# Tuning an antibody against an acyl carrier protein

A glutamate stands out from the leucines and proline near it on the acyl carrier protein of *Paenibacillus chitinolyticus*. The starting antibody Fv met it with a salt bridge and also lay against a neighbouring helix.

Target: MGSEQVAAAVRDILGRIKRLDKPVEPDRNLIEYGYDSMNIMQLIVDLEIHFGIAFPEEQLLTSNFSTIDSIVSLIEAGLNK

Starting antibody: VH: QVQLQQSDAELVKPGASVKISCKASGYTFNNYLMHWAKQKPEQGLEWIGYIYMGSGSTKYNEKFKGKATLTADKSSSTAYMQLNSLTSEDSAVYFCKRGLVIHWGQGTTLTVSS VL: DIQMTQSPASLSVSVGETVTITCRASENIEGGIAWYQQKQGKSPQLLVYAGSTLADGVPSRFSGSGSGTQYSLKINSLQSEDFGSYYCQHLISSPRTFGGGTRLEIK

Here is the predicted structure of the unmutated complex.
């Protein structure tokens, strides 16, 4: 599964969690778009459900899910193990 | 359809060991956590730990280290939990679960009686 | 370790009533909570996650709320199929402990 396909799925999930006026820039912190800590917890669960993966315990911090780029990297690491 | 099918109920004597299986079918992706939980009669659920089906890496609740051993057979998509040195305190229903919150197995009842 | 204190332990209620079940976490869990329904002899089924997000297919009479350390599951206009046990679970770190459960009996 390629990085562009992963990013597209992440963006779709983000849009379902919170409706946005503009696209999320891949290197911008999601907090700048109004995602709070509950939104990030929902994102983590939705990502695990969608991709059928589990994030390692040490990665389950809301700060590790701060940008699309960081989220894509975490998912790709889980898919490639 | 995603399904988790667990092995049948077990009746065993104190001091023995038992191995409970959980076979996954209908999943597209093979790299996921299989969690295990214990539920004693009329009591709550306890998280035992997980195994990462792709690599075999495990994480345990400290309470269950030495009691439970989690393994996986990737070729059959089956996770296993072995419980050692059984006592009556191990009598419970044991569940497997895929991921953090969804897709539970049907449960396996373990009865340890003298 | 994070402990989840769930109350009440049991209730006997009539169809049509409103029920509230609470869980208190021993530390801030930032909405990382799930609620499950468990029917007699069945496995738990997800109702609510991330504090207030309903799982697919869950009736709108169920709702979750709370923040910080205090969380609730509410069932409006209780139906006969809502009989069973309910559990909360935090999703923050290992061990991901469960609340003690609430047995809901319908008169």
């Amino acid at each position: 599964m390629g990085s562009e396909q992963v990013a597209a799925a992440v963006r779709d999930i983000l849009g379902r969690i919170k409706r946005l006026d503009k696209p999320v820039e891949p290197d911008r912190n999601l907090i700048e778009y109004g995602y709070d800590s509950m939104n990030i917890m929902q994102l983590i669960v939705d990502l695990e459900i969608h991709f059928g993966i589990a994030f390692p315990e040490e990665q389950l911090l809301t700060s590790n899910f701060s940008t699309i780029d960081s989220i894509v990297s975490l998912i790709e690491a889980g898919l490639n193990k | 359809q995603v399904q988790l099918q667990q092995s049948d109920a077990e009746l065993v004597k104190p001091g023995a060991s038992v191995k409970i299986s959980c076979k996954a079918s209908g999943y597209t992706f093979n790299n996921y956590l299989m969690h295990w939980a214990k539920q004693k009669p009329e009591q709550g659920l306890e998280w035992i730990g997980y195994i990462y089906m792709g690599s075999g890496s495990t994480k345990y609740n400290e309470k269950f280290k030495g009691k439970a051993t989690l393994t996986a057979d990737k070729s059959s998509s089956t996770a296993y939990m072995q419980l050692n040195s059984l006592t009556s305190e191990d009598s419970a229903v044991y569940f497997c679960k895929r991921g953090l919150v969804i897709h539970w197995g049907q449960g396996t009842t373990l009865t340890v009686s003298s | 370790d994070i402990q989840m204190t769930q109350s009440p332990a049991s209730l006997s209620v009539s169809v049509g009533e409103t029920v509230t079940i609470t869980c208190r976490a021993s530390e801030n869990i930032e909405g990382g909570i799930a609620w499950y329904q468990q029917k007699q002899g069945k496995s738990p089924q997800l109702l609510v996650y991330a504090g207030s997000t309903l799982a697919d297919g869950v009736p709108s009479r169920f709702s979750g709320s709370g923040s910080g350390t205090q969380y609730s599951l509410k069932i409006n206009s209780l139906q006969s199929e809502d009989f069973g046990s309910y559990y909360c679970q935090h999703l923050i770190s290992s061990p991901r402990t469960f609340g003690g459960g609430t047995r809901l009996e319908i008169k």

Every structure and binding effect described here was computed, not measured. H: and L: mark the antibody's heavy and light chains, each numbered sequentially; unprefixed residues belong to the target. Each round modified the current lead, initially the starting antibody, and only improvements were carried forward.

## Round 1

H:p.Tyr50Arg + L:p.Glu30Met replaced a CDR-H2 tyrosine grazing Glu57 and a CDR-L1 glutamate resting on Ser37. The modelled interaction got weaker. No reliable pose emerged, so neither mutation could be singled out.

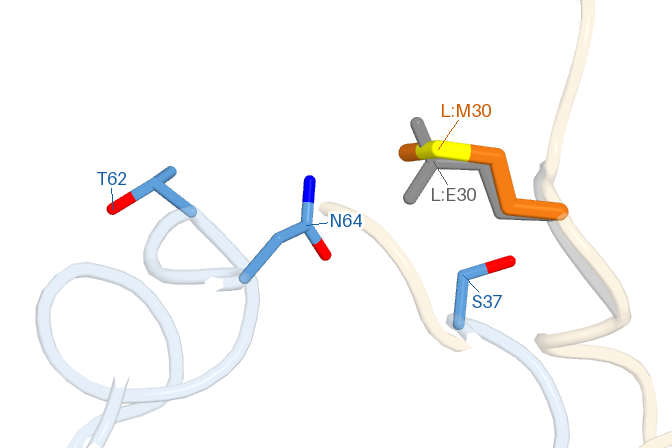
L:p.Glu30Met near Ser37, Thr62 and Asn64, with the old side chain gray, the new one orange and target residues blue. The close-ups each come from a single predicted structure, whose polar contacts are dashed; a bond that most other predictions lack is treated as absent in the text.

## Round 2

H:p.Phe29Ser + H:p.Ile102Ala shrank a CDR-H1 phenylalanine lying against Met1, Phe51 and Leu79, and a CDR-H3 isoleucine brushing Ile49. Predicted to be strongly beneficial, this variant became the current lead.

H:Ser29 only skimmed Gly52, H:Ala102 made no lasting contact, and H:Asn31 gained packing against Ile53. Shedding bulk may have let the loops settle better, though the mutations were not tested separately.

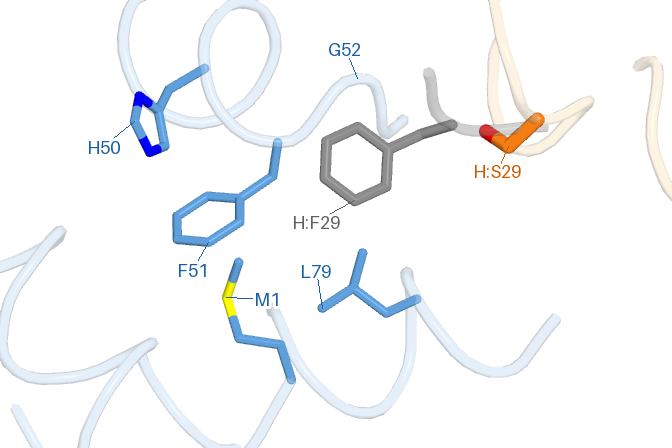
H:p.Phe29Ser with Met1, Phe51, Gly52 and Leu79.

## Round 3

In CDR-L3, L:p.Leu91Gly + L:p.Ile92Ser removed a leucine packed against Met41 and an isoleucine lightly touching Met41 and Leu60. The modelled interaction became much weaker. The pose was uncertain, but stripping hydrophobic side chains beside a nonpolar patch plausibly cost packing and loop support.

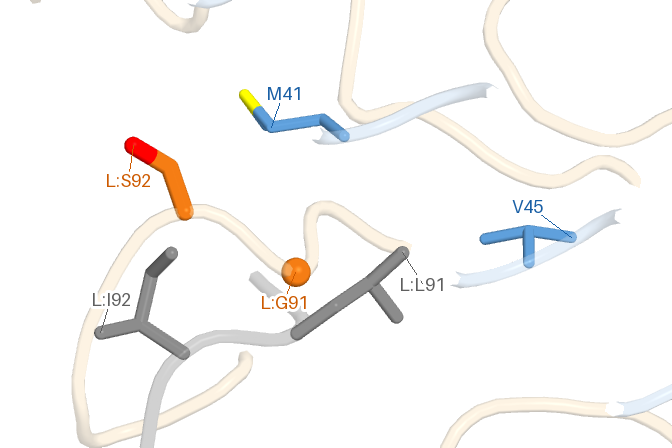
L:p.Leu91Gly + L:p.Ile92Ser with Met41 and Val45.

## Round 4

L:p.Gly51Asp put a charge in CDR-L2, where glycine had just reached Met38. It was predicted to be strongly deleterious. No dependable structure resulted; a carboxylate may suit the methionine poorly, or the turn may need glycine's flexibility.

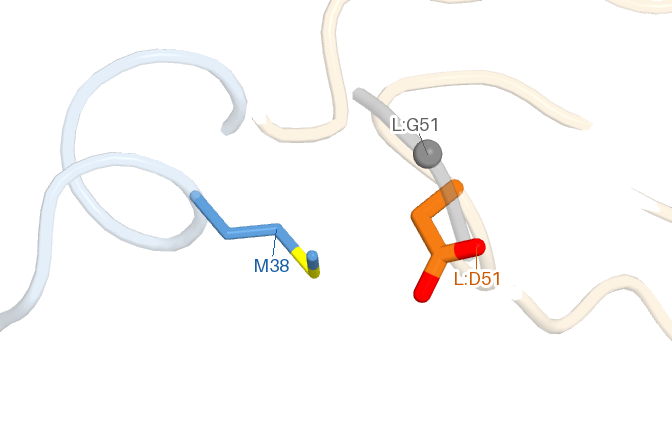
L:p.Gly51Asp beside Met38.

## Round 5

H:p.Leu100Ile reshaped the CDR-H3 side chain resting on Glu48. The computed interaction weakened. Isoleucine still met Glu48, so the contacts offered no explanation.

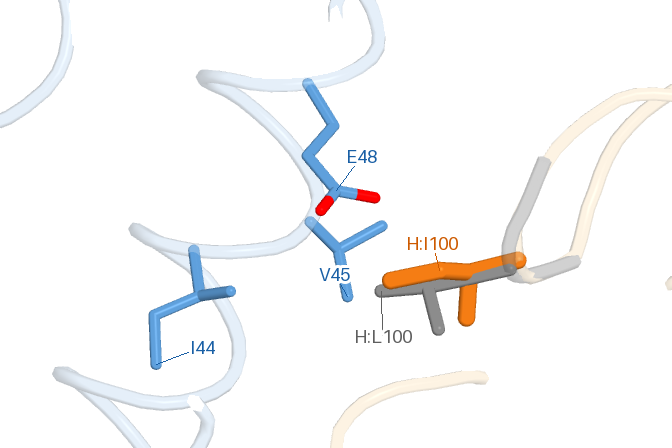
H:p.Leu100Ile with Ile44, Val45 and Glu48.

## Round 6

L:p.Ser94Asp replaced a CDR-L3 serine that hydrogen-bonded to Glu57 through both backbone and side chain. The modelled interaction got far weaker. Although no pose could be trusted, exchanging a hydrogen-bond donor for a negative charge probably repelled the glutamate.

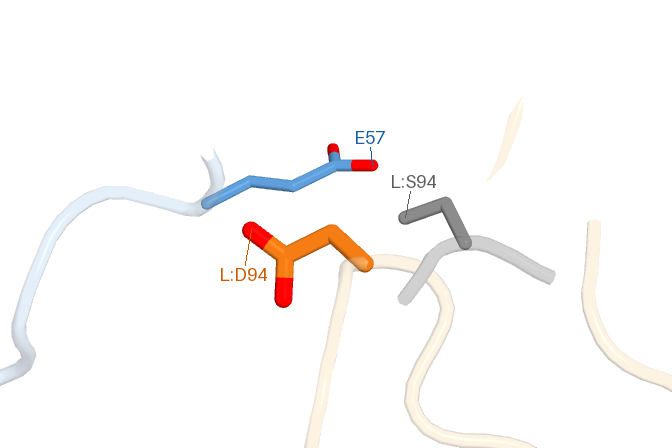
L:p.Ser94Asp beside Glu57.

## Round 7

L:p.Gly51Gln + L:p.Ser93Tyr enlarged residues that grazed Met38 and Glu57, respectively. The pair was predicted to be deleterious.

Glutamine packed against Met38, while tyrosine remained marginal to Glu57. Packing appeared elsewhere at Ala54, Glu57 and Met41, but H:Asn31 lost Ile53 and L:Tyr49 lost Gln42. Together with round 4, this suggested a preference for L:Gly51.

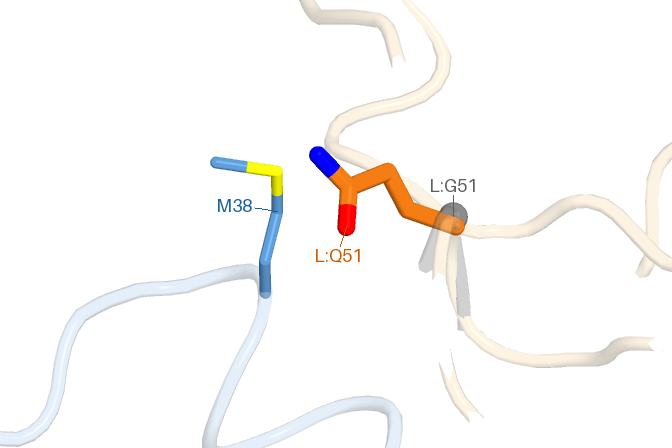
L:p.Gly51Gln beside Met38.

## Round 8

L:p.Glu30Leu + L:p.Ala50Trp changed a glutamate touching Ser37 and hydrogen-bonded to Thr62, and a CDR-L2 alanine nestled against Met41 and Gln42. A much weaker interaction was predicted. The pose was unresolved; tryptophan may have crowded the helix, and leucine could not supply that hydrogen bond.

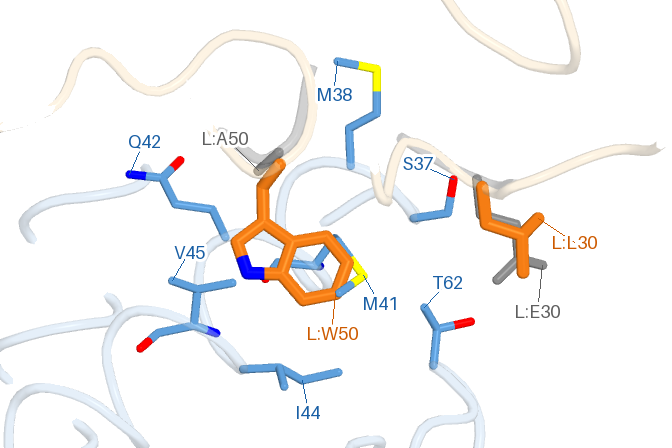
L:p.Glu30Leu + L:p.Ala50Trp laid onto the earlier pose, with Ser37, Met41, Gln42 and Thr62.

## Round 9

L:p.Ser93His altered the CDR-L3 serine at the fringe of Glu57. The modelled interaction grew much stronger, and histidine joined the current lead.

It only brushed Glu57, Leu60 and Leu61, but H:Leu100 and H:Val101 now packed against Val45, and L:Ile92 against Met41. The benefit was therefore perhaps indirect, through better seating on the helix.

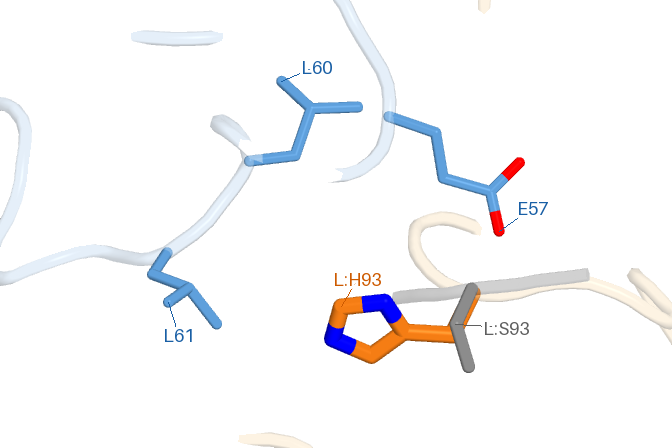
L:p.Ser93His with Glu57, Leu60 and Leu61.

## Round 10

L:p.Gly31Pro replaced a CDR-L1 glycine in faint contact with Met38 and Met41. The prediction was strongly deleterious. Proline leaned on Met38, but neighbouring L:Glu30 lost its Ser37 packing and Thr62 hydrogen bond, probably because proline's constrained backbone redirected the loop.

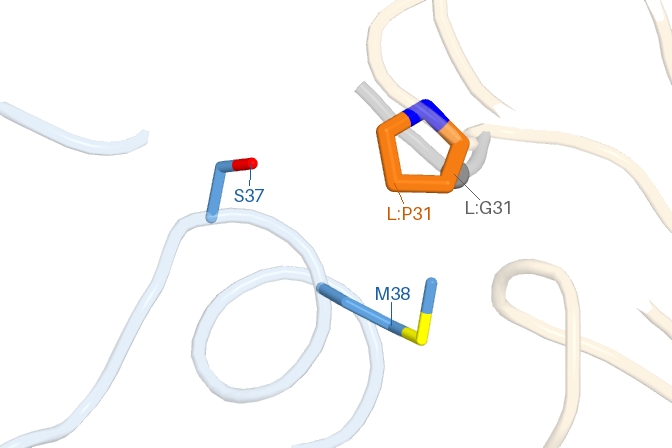
L:p.Gly31Pro with Ser37 and Met38.

## Round 11

L:p.Leu91Ala shortened a leucine that by now had no persistent target contact. The modelled interaction weakened. Alanine made none either, and H:Val101 lost Val45, suggesting that the leucine had braced CDR-H3 from within the antibody.

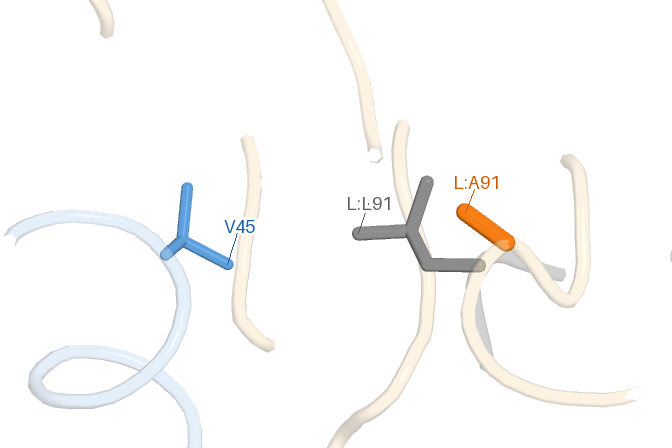
L:p.Leu91Ala with Val45.

## Round 12

H:p.Leu100Tyr + L:p.Ala50Ile enlarged the leucine on Val45 and Glu48 and the alanine on Met41 and Gln42. Together they were predicted to be highly deleterious.

Tyrosine added a hydrogen bond to Glu48, isoleucine also reached Met38 and Val45, and packing appeared at Ile49. However, H:Asn31 lost its bond to the Lys81 backbone, H:Val101 lost Val45, and L:Glu30 lost Ser37. Added bulk may have bought local contacts at the expense of overall fit.

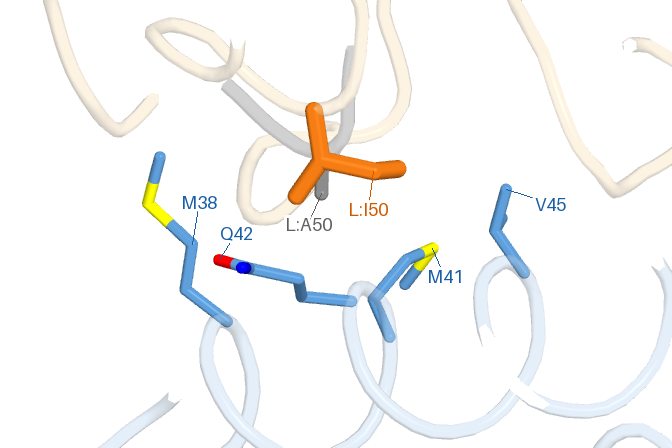
L:p.Ala50Ile with Met38, Met41, Gln42 and Val45.

## Round 13

H:p.Tyr32Arg + L:p.Ile92Leu exchanged a CDR-H1 tyrosine skimming Gly52 and Ala54, and the isoleucine on Met41 and Leu60. The predicted effect was neutral, leaving the current lead unchanged.

Leucine kept the same partners, as might be expected of a similar hydrophobic residue. Arginine stayed peripheral, additionally grazing Lys81, while H:Asn31 lost Lys81 and H:Val101 lost Val45.

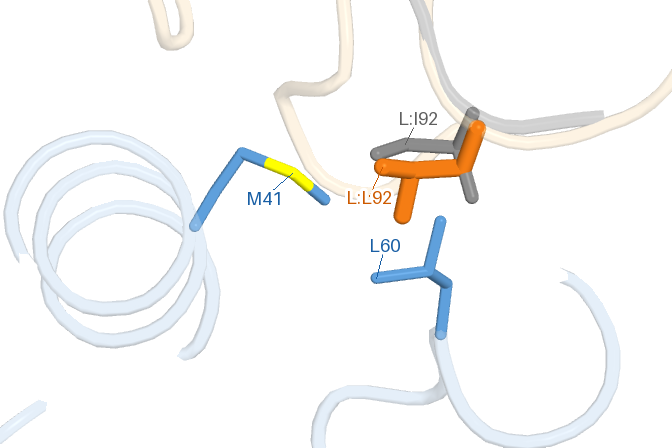
L:p.Ile92Leu with Met41 and Leu60.

## Round 14

H:p.Leu33Ile + L:p.Tyr49Phe changed a CDR-H1 leucine on Ala54 and a framework tyrosine that lay across Gln42, Val45 and Asp46, hydrogen-bonding to the last. The computed interaction became far weaker.

Isoleucine retained Ala54, and backbone hydrogen bonds on the target appeared at Leu79 (with H:Asn31) and Phe55 (with H:Tyr52). Phenylalanine, lacking the hydroxyl, lost Asp46 entirely, a likely cause that was not tested alone.

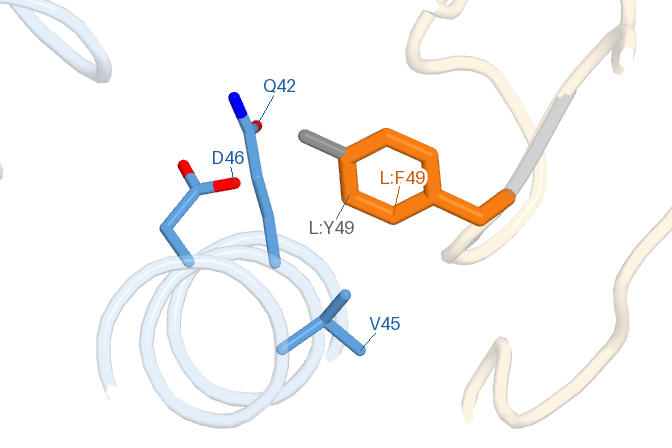
L:p.Tyr49Phe with Gln42, Val45 and Asp46.

## Round 15

L:p.Ser52Leu + L:p.Ile92Val enlarged a CDR-L2 serine brushing Met38 and trimmed the isoleucine on Met41 and Leu60. This was predicted to be deleterious.

Leucine packed against Met38, but valine only grazed Met41, Glu57 and Leu60, and H:Val101 lost Val45. Valine may have been too short for the nonpolar patch.

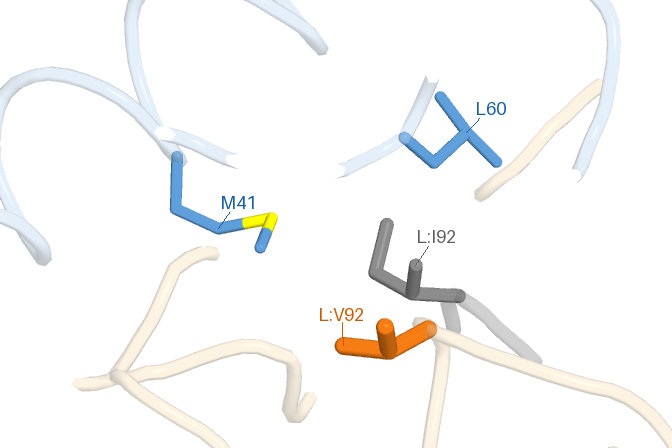
L:p.Ile92Val with Met41 and Leu60.

## Round 16

H:p.Asn31Met + L:p.Gly31Phe replaced an asparagine that touched Ile53 and Lys81 and hydrogen-bonded to the backbones of Ala54, Gly78 and Lys81, and the glycine skimming Met38 and Met41. The modelled interaction was essentially unchanged, and neither mutation was kept.

Methionine preserved the main-chain bond to Ala54 and the Lys81 packing but lost the rest. Phenylalanine covered Ser37, Met38 and Met41, so gains and losses may have cancelled.

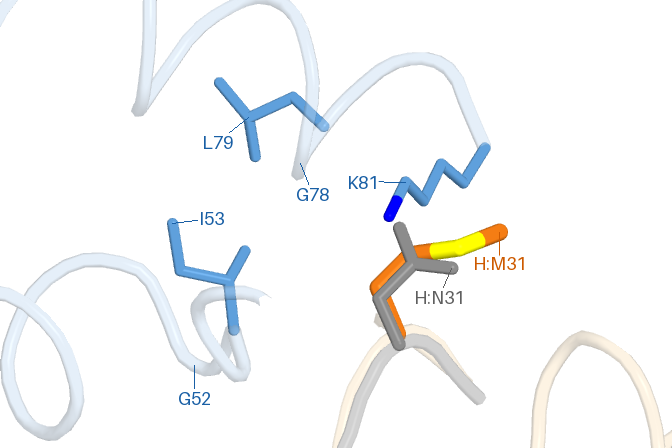
H:p.Asn31Met with Ile53, Gly78 and Lys81.

## Round 17

H:p.Leu33Ile + L:p.Ile92Phe changed the leucine on Ala54 and the isoleucine on Met41 and Leu60. The modelled interaction got stronger, making this the current lead.

Phenylalanine kept both partners and reached Ile44 and Val45, plausibly filling the hydrophobic patch better. H:Ile33 still met Ala54, while H:Tyr52 gained packing against Phe55 and Pro56 and a hydrogen bond to the Phe55 backbone. That bond had also accompanied H:Ile33 in round 14, so either mutation may have helped. Hydrogen bonds from H:Asn31 to Lys81 and L:Glu30 to Thr62 were lost.

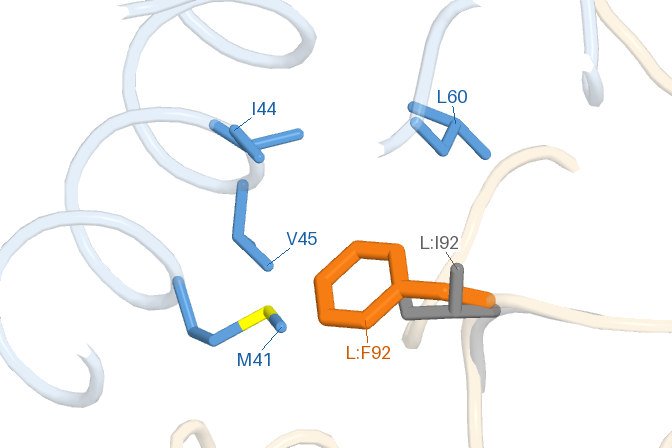
L:p.Ile92Phe with Met41, Ile44, Val45 and Leu60.

## What the predictions favored

The best design carried H:p.Phe29Ser + H:p.Leu33Ile + H:p.Ile102Ala + L:p.Ile92Phe + L:p.Ser93His. Its interface was confidently modelled, and its predicted interaction was far stronger than at the start.

Final antibody: VH: QVQLQQSDAELVKPGASVKISCKASGYTSNNYIMHWAKQKPEQGLEWIGYIYMGSGSTKYNEKFKGKATLTADKSSSTAYMQLNSLTSEDSAVYFCKRGLVAHWGQGTTLTVSS VL: DIQMTQSPASLSVSVGETVTITCRASENIEGGIAWYQQKQGKSPQLLVYAGSTLADGVPSRFSGSGSGTQYSLKINSLQSEDFGSYYCQHLFHSPRTFGGGTRLEIK

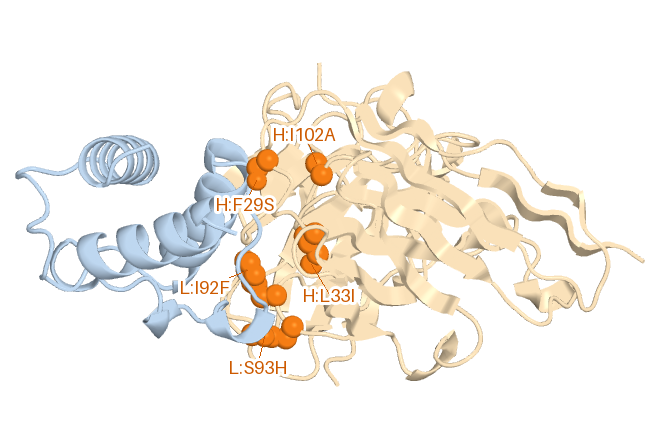
The final complex, with the target pale blue, the antibody pale orange and mutated side chains as orange spheres.

The predictions favored hydrophobic cover over Met41, Ile44, Val45 and Leu60, supplied by aromatic L:Phe92, with H:Leu100 and H:Val101 on Val45 and L:Leu91 as likely support. Small residues, L:Ala50 and L:Gly51, suited the close approach to the helix. L:His93 and the pairing of H:Ser29 with H:Ala102 were preferred despite little direct contact.

The target's acids were best matched by hydrogen-bond donors and positive charges: L:Tyr49 for Asp46, and L:Ser94, L:Arg96, H:Tyr50 and H:Lys59 around Glu57. H:Asn31, H:Tyr52 and H:Arg98 hydrogen-bonded to exposed target backbone.

The models disfavored an acid facing Glu57, proline in place of L:Gly31, and variants that enlarged L:Ala50, shortened L:Leu91 or lacked the L:Tyr49 hydroxyl. Extra packing against Met38 never accompanied a predicted gain.